Researcher: The target is a DUF4158 domain-containing protein from Bacillaceae, possibly just one domain of it.

Its sequence is: MPDELKLIQTKRGDTKLGFAVLFKFFQCEARFPYHKNEIPKSLIHYLAKQLFGNSDVFEQYNWTGRTISYHRTEIRNYFGFREVVNKL

The starting minibinder is: SDSVPVRVTVDGRPITARLPRRFLSPETRRLLGLPVPEVPPLPPDMRMTLPVRLPGGEYIMVTFTLEQLRALREGRRVRAAPRGGYVPKPPDQ

Backbone model:
Amino acid sequence: MPDELKLIQTKRGDTKLGFAVLFKFFQCEARFPYHKNEIPKSLIHYLAKQLFGNSDVFEQYNWTGRTISYHRTEIRNYFGFREVVNKL
Amino acid sequence: SDSVPVRVTVDGRPITARLPRRFLSPETRRLLGLPVPEVPPLPPDMRMTLPVRLPGGEYIMVTFTLEQLRALREGRRVRAAPRGGYVPKPPDQ
């Protein structure tokens, strides 16, 4: 059982899909999306199916509030990433 | 081992580099043929940006298509274009 699924399952039902999308996008792109519309619809459906949820719930996620800010910090810390500093 | 060898060309130079296992998603492990619980395949339009460890020990971030990940599994050489941004912290920082 992947540890990432355990983390996603700790989120409230109304934010769970949004968190999962941010988590997976960061895992795939090694950055957060700049805009909500950057996220492929196919990724949202992929995750909704795994969470036994409706992808329409994704529209309830607030992309400008404190919740997404906390989720970004949590995801960054989970993966242990840091900004690339100039090394060349 | 804690990493997987991959054949890549970086700045025109063919090398064998390594993908650290700790940064491989279940879906990426499936594409690379590594042991993993059954997971659905990623949508085909997704890409994976992964840390790649060069022979000298430094990391670069490389974006692979899903087809390129399959090519790496098969031992085929893939052109790797570095991308800036986040990198993994060293384990003992």
């Amino acid at each position: 059982m992947p540890d990432e699924l355990k983390l996603i399952q700790t989120k409230r039902g109304d934010t769970k899909l949004g968190f999962a999308v941010l988590f997976k996008f960061f895992q795939c792109e090694a950055r957060f999306p700049y805009h909500k519309n950057e996220i492929p619809k196919s990724l949202i459906h992929y995750l909704a199916k795994q969470l036994f949820g409706n992808s329409d719930v994704f529209e309830q996620y607030n992309w400008t509030g404190r919740t997404i800010s906390y989720h970004r910090t949590e995801i960054r810390n989970y993966f242990g990433f840091r900004e690339v500093v100039n090394k060349l | 081992s804690d990493s997987v060898p991959v054949r890549v060309t970086v700045d025109g130079r063919p090398i064998t580099a390594r993908l650290p296992r700790r940064f491989l998603s279940p879906e990426t492990r499936r594409l690379l043929g590594l042991p993993v619980p059954e997971v659905p395949p990623l949508p085909p339009d997704m890409r994976m940006t992964l840390p790649v460890r060069l022979p000298g020990g430094e990391y670069i971030m490389v974006t692979f298509t899903l087809e390129q990940l399959r090519a790496l599994r098969e031992g085929r050489r893939v052109r790797a274009a570095p991308r800036g941004g986040y990198v993994p912290k060293p384990p003992d920082q």

Where do they meet?

Modeller: The site spans the target's helical residues around K24, C28 and Y46, a loop at A30 and R31, and a strand from F81 to E83. The binder pairs its backbone with that strand and lays its own Y86 across target F26, R31 and F81. All structures and outcomes here come from computational prediction, not from measurement.

Researcher: The first step is R47Y/V87A. What does it do?

Modeller: Binder R47 only grazes target C28 and E29, while binder V87 pairs backbones with target R82 and packs against R82 and V84. Predicted binding is greatly reduced, and no reliable complex emerges. Alanine may leave the strand poorly packed, but either mutation could be responsible.

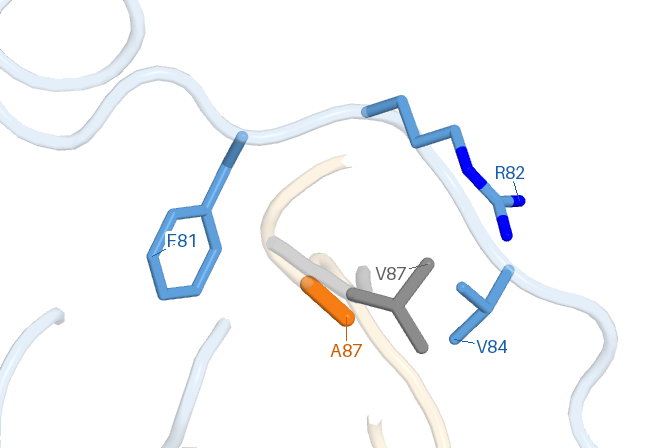
V87A beside target F81, R82 and V84, with the old side chain gray, the new one orange and target residues blue. These views use one predicted model apiece and draw its polar contacts as dashes; only those that persist from model to model count as bonds in the text.

Researcher: What about P26L/P90D?

Modeller: Binder P26, in the first helix, rests on target E4, and binder P90, in a loop, brushes target R82. The predicted effect is positive, and this becomes the working design. Neither new residue touches the target steadily, but binder R47 gains a salt bridge to target E29, and binder T49 a hydrogen bond to that residue's backbone. Removing prolines may let the chain settle differently, though direct contacts don't explain the gain.

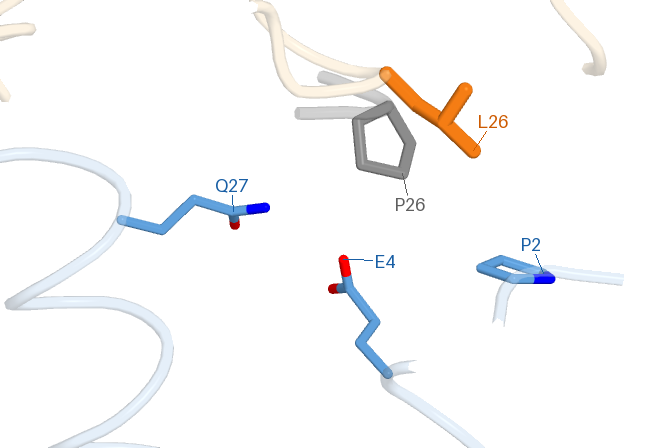
P26L with target P2, E4 and Q27.

Researcher: How does E27T/P40V/M46E fare?

Modeller: Binder E27, also in that helix, forms a salt bridge with target K24 and a hydrogen bond with Y46. In a binder loop, P40 packs and hydrogen-bonds through its backbone to target Y46, and M46 covers target C28 and L43. Predicted binding drops sharply, with no dependable placement. Losing a charge pair and putting a carboxylate on a nonpolar patch are both plausible causes.

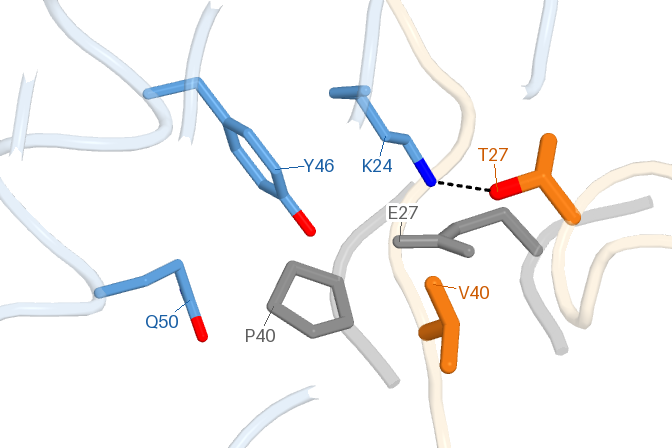
P40V and E27T with target K24, Y46 and Q50.

Researcher: And P43W/R83Y/Y86N?

Modeller: Binder loop residue P43 lies against target S42 and Y46, and binder R83 hydrogen-bonds to the target backbone at E29 and A30. The binder's Y86 nestles among target F26, R31, F32, R76 and the strand. The predicted effect is strongly negative. The binder shifts: tryptophan reaches target K24, C28 and L43, the new tyrosine lacks arginine's hydrogen bonds, and asparagine touches only target F26 and A30. Losing the broadly packed ring of binder Y86 probably contributes.

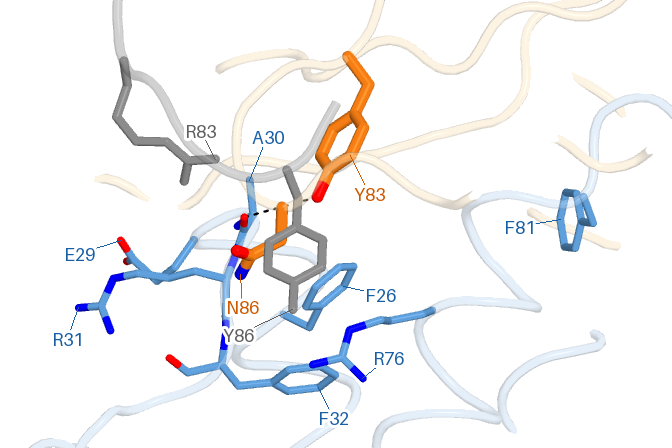
Y86N and R83Y with target F26, E29, A30, R31, F32, R76 and F81.

Researcher: What happens with M46A/R83Y?

Modeller: These replace the methionine on target C28 and L43 and the arginine bonded to target E29 and A30. Predicted binding is much reduced, and the binder's position becomes uncertain. Alanine likely covers too little, and tyrosine cannot copy arginine's several hydrogen-bond donors, but their effects can't be separated.

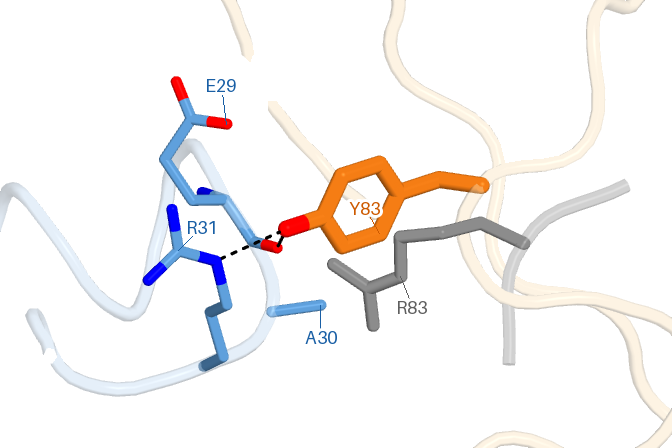
R83Y near target E29, A30 and R31.

Researcher: What does F23M/E27M/P43F do?

Modeller: Binder F23, in a loop, leans on target F81. Binder E27 holds target K24 and Y46, and binder P43 meets target S42 and Y46. There is a large negative predicted effect, with no convincing arrangement. Methionine cannot keep the salt bridge, which may matter alongside the altered packing.

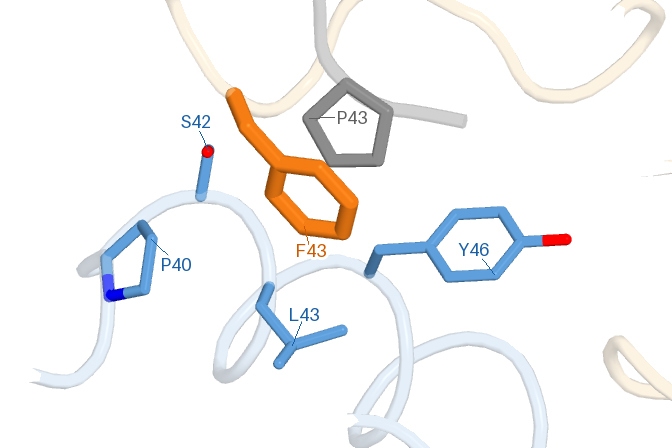
P43F with target P40, S42, L43 and Y46.

Researcher: And the step L42F/P88I?

Modeller: Binder L42, in a loop, sits on target C28 and Y46, and binder P88, in the pairing strand, on target F81. Predicted binding is reduced. Phenylalanine adds target K24 and isoleucine keeps F81, but the binder shifts, and its R47 and T49 lose their polar links to target E29. The extra bulk may displace it.

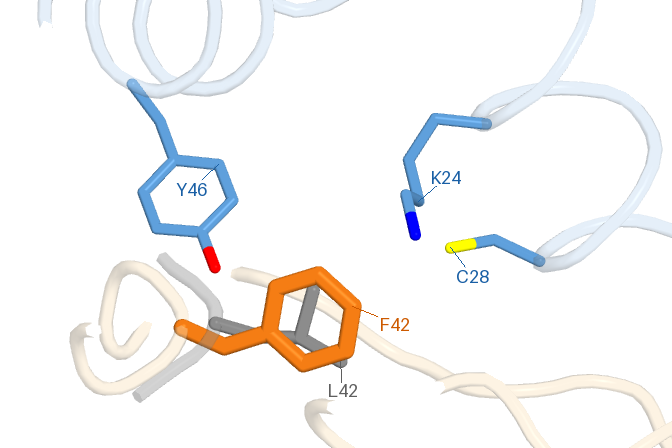
L42F against target K24, C28 and Y46.

Researcher: How about L26W/P88L?

Modeller: Binder L26 has no steady partner, while binder P88 touches target F81. The predicted effect is negative. Tryptophan reaches target M1 and P2, and leucine stays on F81, but hydrogen bonds to the target backbone at E29 and V84 disappear. Proline's rigidity may help hold the binder strand in shape, though that is not isolated here.

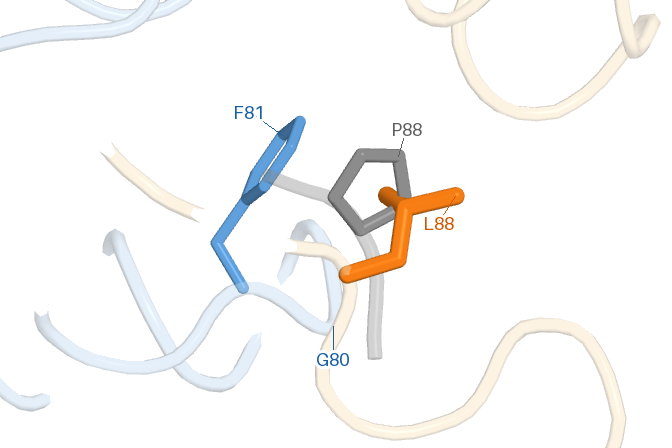
P88L beside target G80 and F81.

Researcher: What comes of L42W/D45A/Y86F?

Modeller: Binder L42 contacts target C28 and Y46, binder D45 hydrogen-bonds from the same loop to target S42, and binder Y86 lies among target F26, R76 and their neighbours. Predicted binding falls steeply, leaving no trustworthy complex. An oversized tryptophan or the missing tyrosine hydroxyl could contribute.

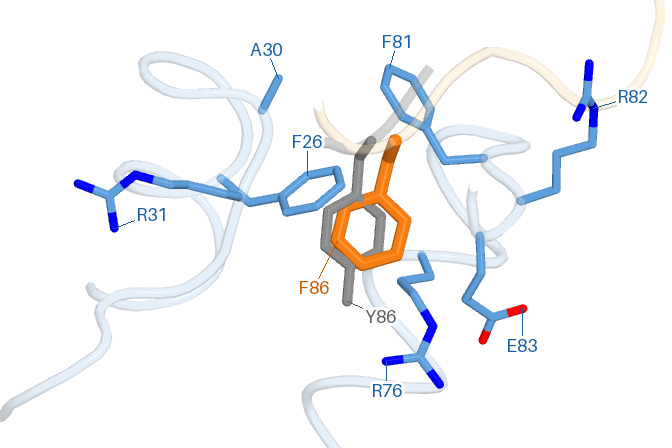
Y86F among target F26, A30, R31, R76, F81, R82 and E83.

Researcher: And D45G/R83K/K89R?

Modeller: Binder D45 bonds to target S42, and binder R83 to target E29 and A30. Binder K89, just past the pairing strand, joins backbones with target G80 and packs along G80 to R82. The predicted effect is markedly negative. Glycine loses contact, lysine trades the backbone bonds for a salt bridge with target E29, and arginine keeps the G80 bond but packs only against target F81. Preserving charge seems insufficient, and glycine may also loosen the loop.

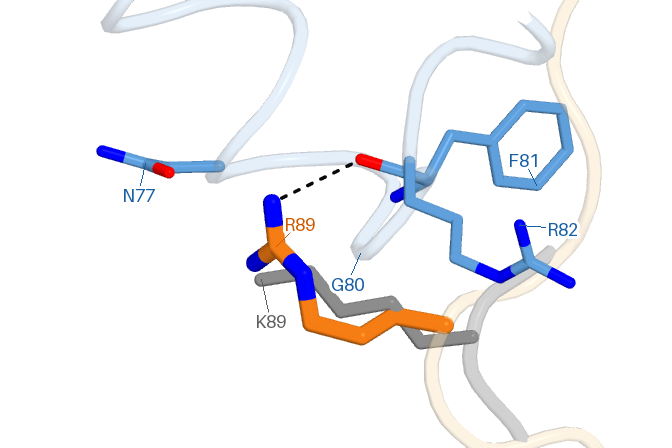
K89R with target N77, G80, F81 and R82.

Researcher: What is predicted for E27R/P88Y?

Modeller: The binder's glutamate pairs with target K24 and Y46, and its proline rests on target F81. Predicted binding is heavily reduced, with no settled docking. Arginine would face a lysine, so repulsion is plausible, although the bulky tyrosine may also interfere.

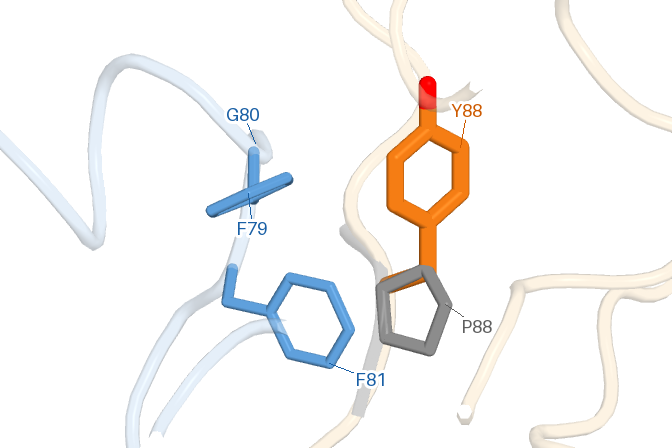
P88Y near target F79, G80 and F81.

Researcher: And for E27D/T49I?

Modeller: Besides that same glutamate, this changes binder T49, a strand residue that hydrogen-bonds to the target backbone at C28 and E29 and packs against E29 and A30. The predicted effect is severely negative, and the complex is unresolved. Aspartate may be too short for glutamate's partners, while isoleucine adds bulk and removes a hydroxyl.

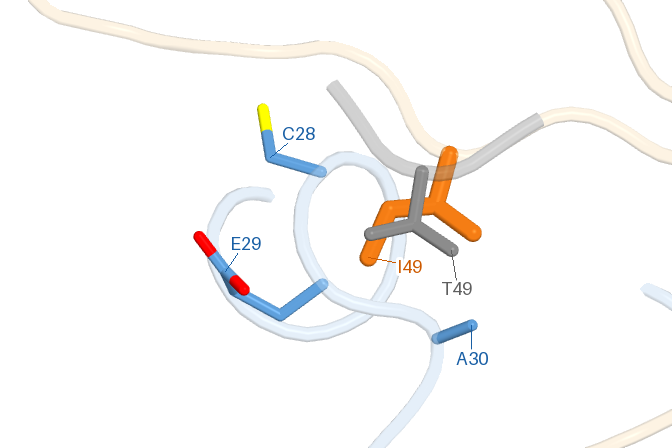
T49I beside target C28, E29 and A30.

Researcher: What about V8I/P20V/P82V?

Modeller: Binder V8 and P20 lie in strands and P82 in a loop, none in steady contact with the target. Predicted binding is greatly reduced. The replacements stay off the target too, yet binder T49 loses its bond to target E29, and binder Y86 its contact with target F32. Direct contacts offer no explanation, though the binder's own shape may change.

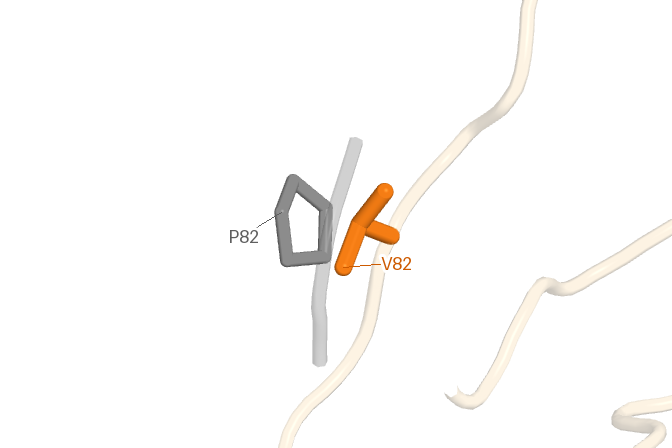
P82V, with no target residue close enough to be drawn.

Researcher: How does P40E/L42P/V87T turn out?

Modeller: Binder P40 and L42 both touch target Y46, the leucine also reaching C28, and binder V87 lies along target R82 and V84. This step reduces predicted binding. Glutamate gains a salt bridge with target K49, proline just skims target Y46, and threonine keeps valine's contacts. Elsewhere, packing on target L43 and a bond to target E29 are lost. A polar threonine may suit the strand less well, but the cause is unclear.

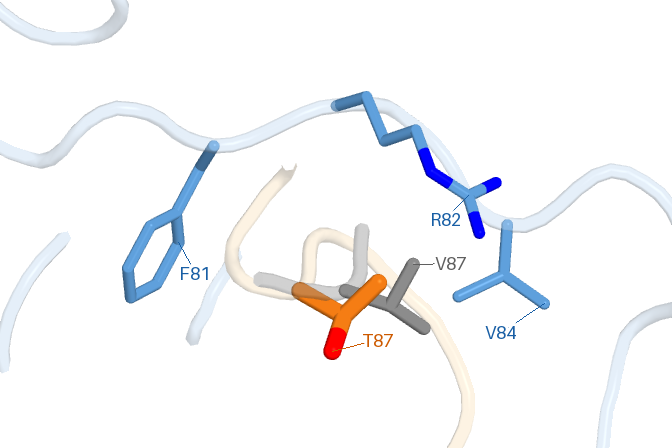
V87T with target F81, R82 and V84.

Researcher: What happens with L42P/D45F/M48F?

Modeller: Binder L42 touches target C28 and Y46, binder D45 bonds to target S42, and binder M48, in a strand, meets target C28. Predicted binding is improved, so these mutations join the working design. Proline rests on target Y46, binder F45 on target S42, and binder F48 spreads across target K24, Q27 and C28. Binder F23 also gains target F79, and binder L26 gains target E4. Broader aromatic packing may help, but no mutation is isolated, and L42P also appears in the previous, unfavorable step.

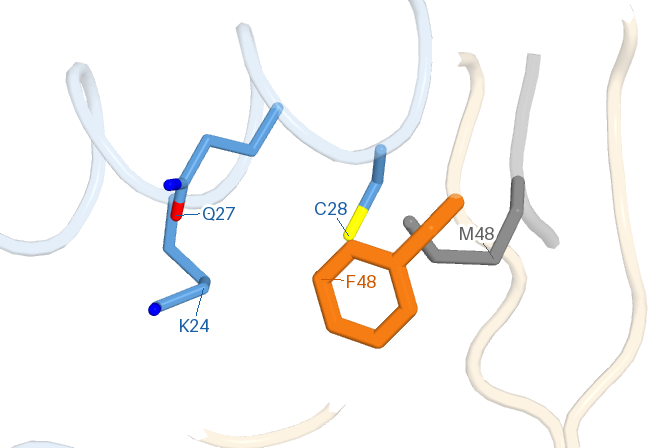
M48F against target K24, Q27 and C28.

Researcher: And F23L/E27G/R83K?

Modeller: Binder F23 now touches target F79 and F81, binder E27 holds target K24 and Y46, and binder R83 bonds to the backbone of target E29. The predicted effect is strongly negative, with no credible bound arrangement. All three side chains shrink, probably weakening several anchors together, and glycine may destabilize the helix.

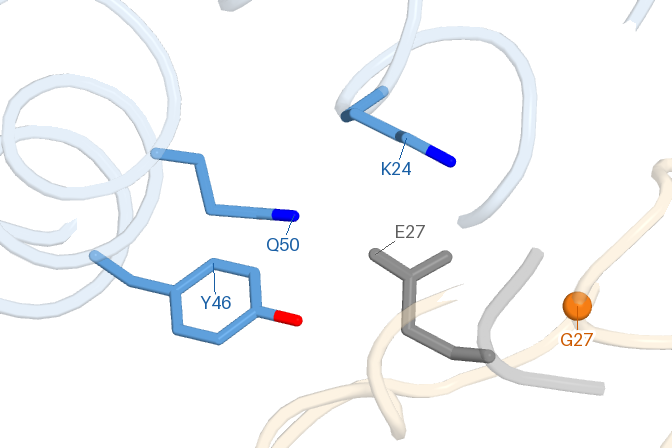
E27G with target K24, Y46 and Q50.

Researcher: Which design comes out best overall?

Modeller: The one carrying P26L/L42P/D45F/M48F/P90D. Its predicted binding is greatly improved over the start, and its interface is modelled with confidence.

Its sequence is: SDSVPVRVTVDGRPITARLPRRFLSLETRRLLGLPVPEVPPPPPFMRFTLPVRLPGGEYIMVTFTLEQLRALREGRRVRAAPRGGYVPKDPDQ

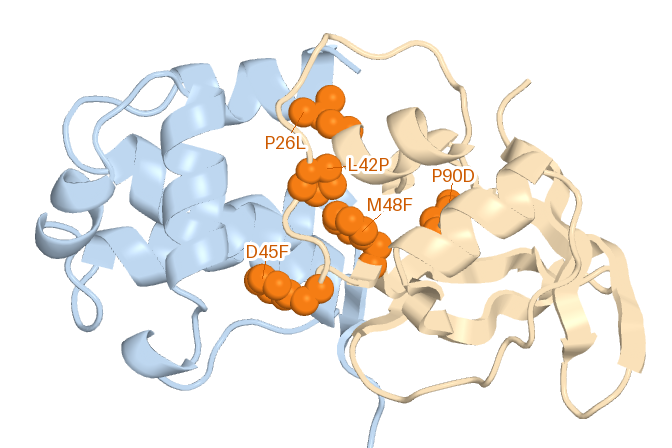
The whole final complex, with the target pale blue, the binder pale orange and side chains that differ from the start as orange spheres.

Researcher: So what does this target want from a binder?

Modeller: Along the target's strand, the predictions favor backbone pairing from binder G85, V87 and K89, with a broadly packed tyrosine at 86 that also hydrogen-bonds to target R76. Binder F23, M61 and P88 supply nonpolar cover for target F81.

Against the target's helices, they favor glutamate at binder 27 for target K24 and Y46, leucine at 26, and a nonpolar surface of binder P40, P42, P43, F45, M46 and F48. Binder T49 and R83 provide hydrogen bonds to the target backbone around C28 and E29.

They disfavor replacing binder E27, M46, R83 or Y86, even with a close relative where one is tried, and enlarging binder positions 42 or 88. Mutations away from the interface are not automatically safe, and a new salt bridge does not guarantee a predicted gain. Because every step combines mutations, each single-position preference remains an inference.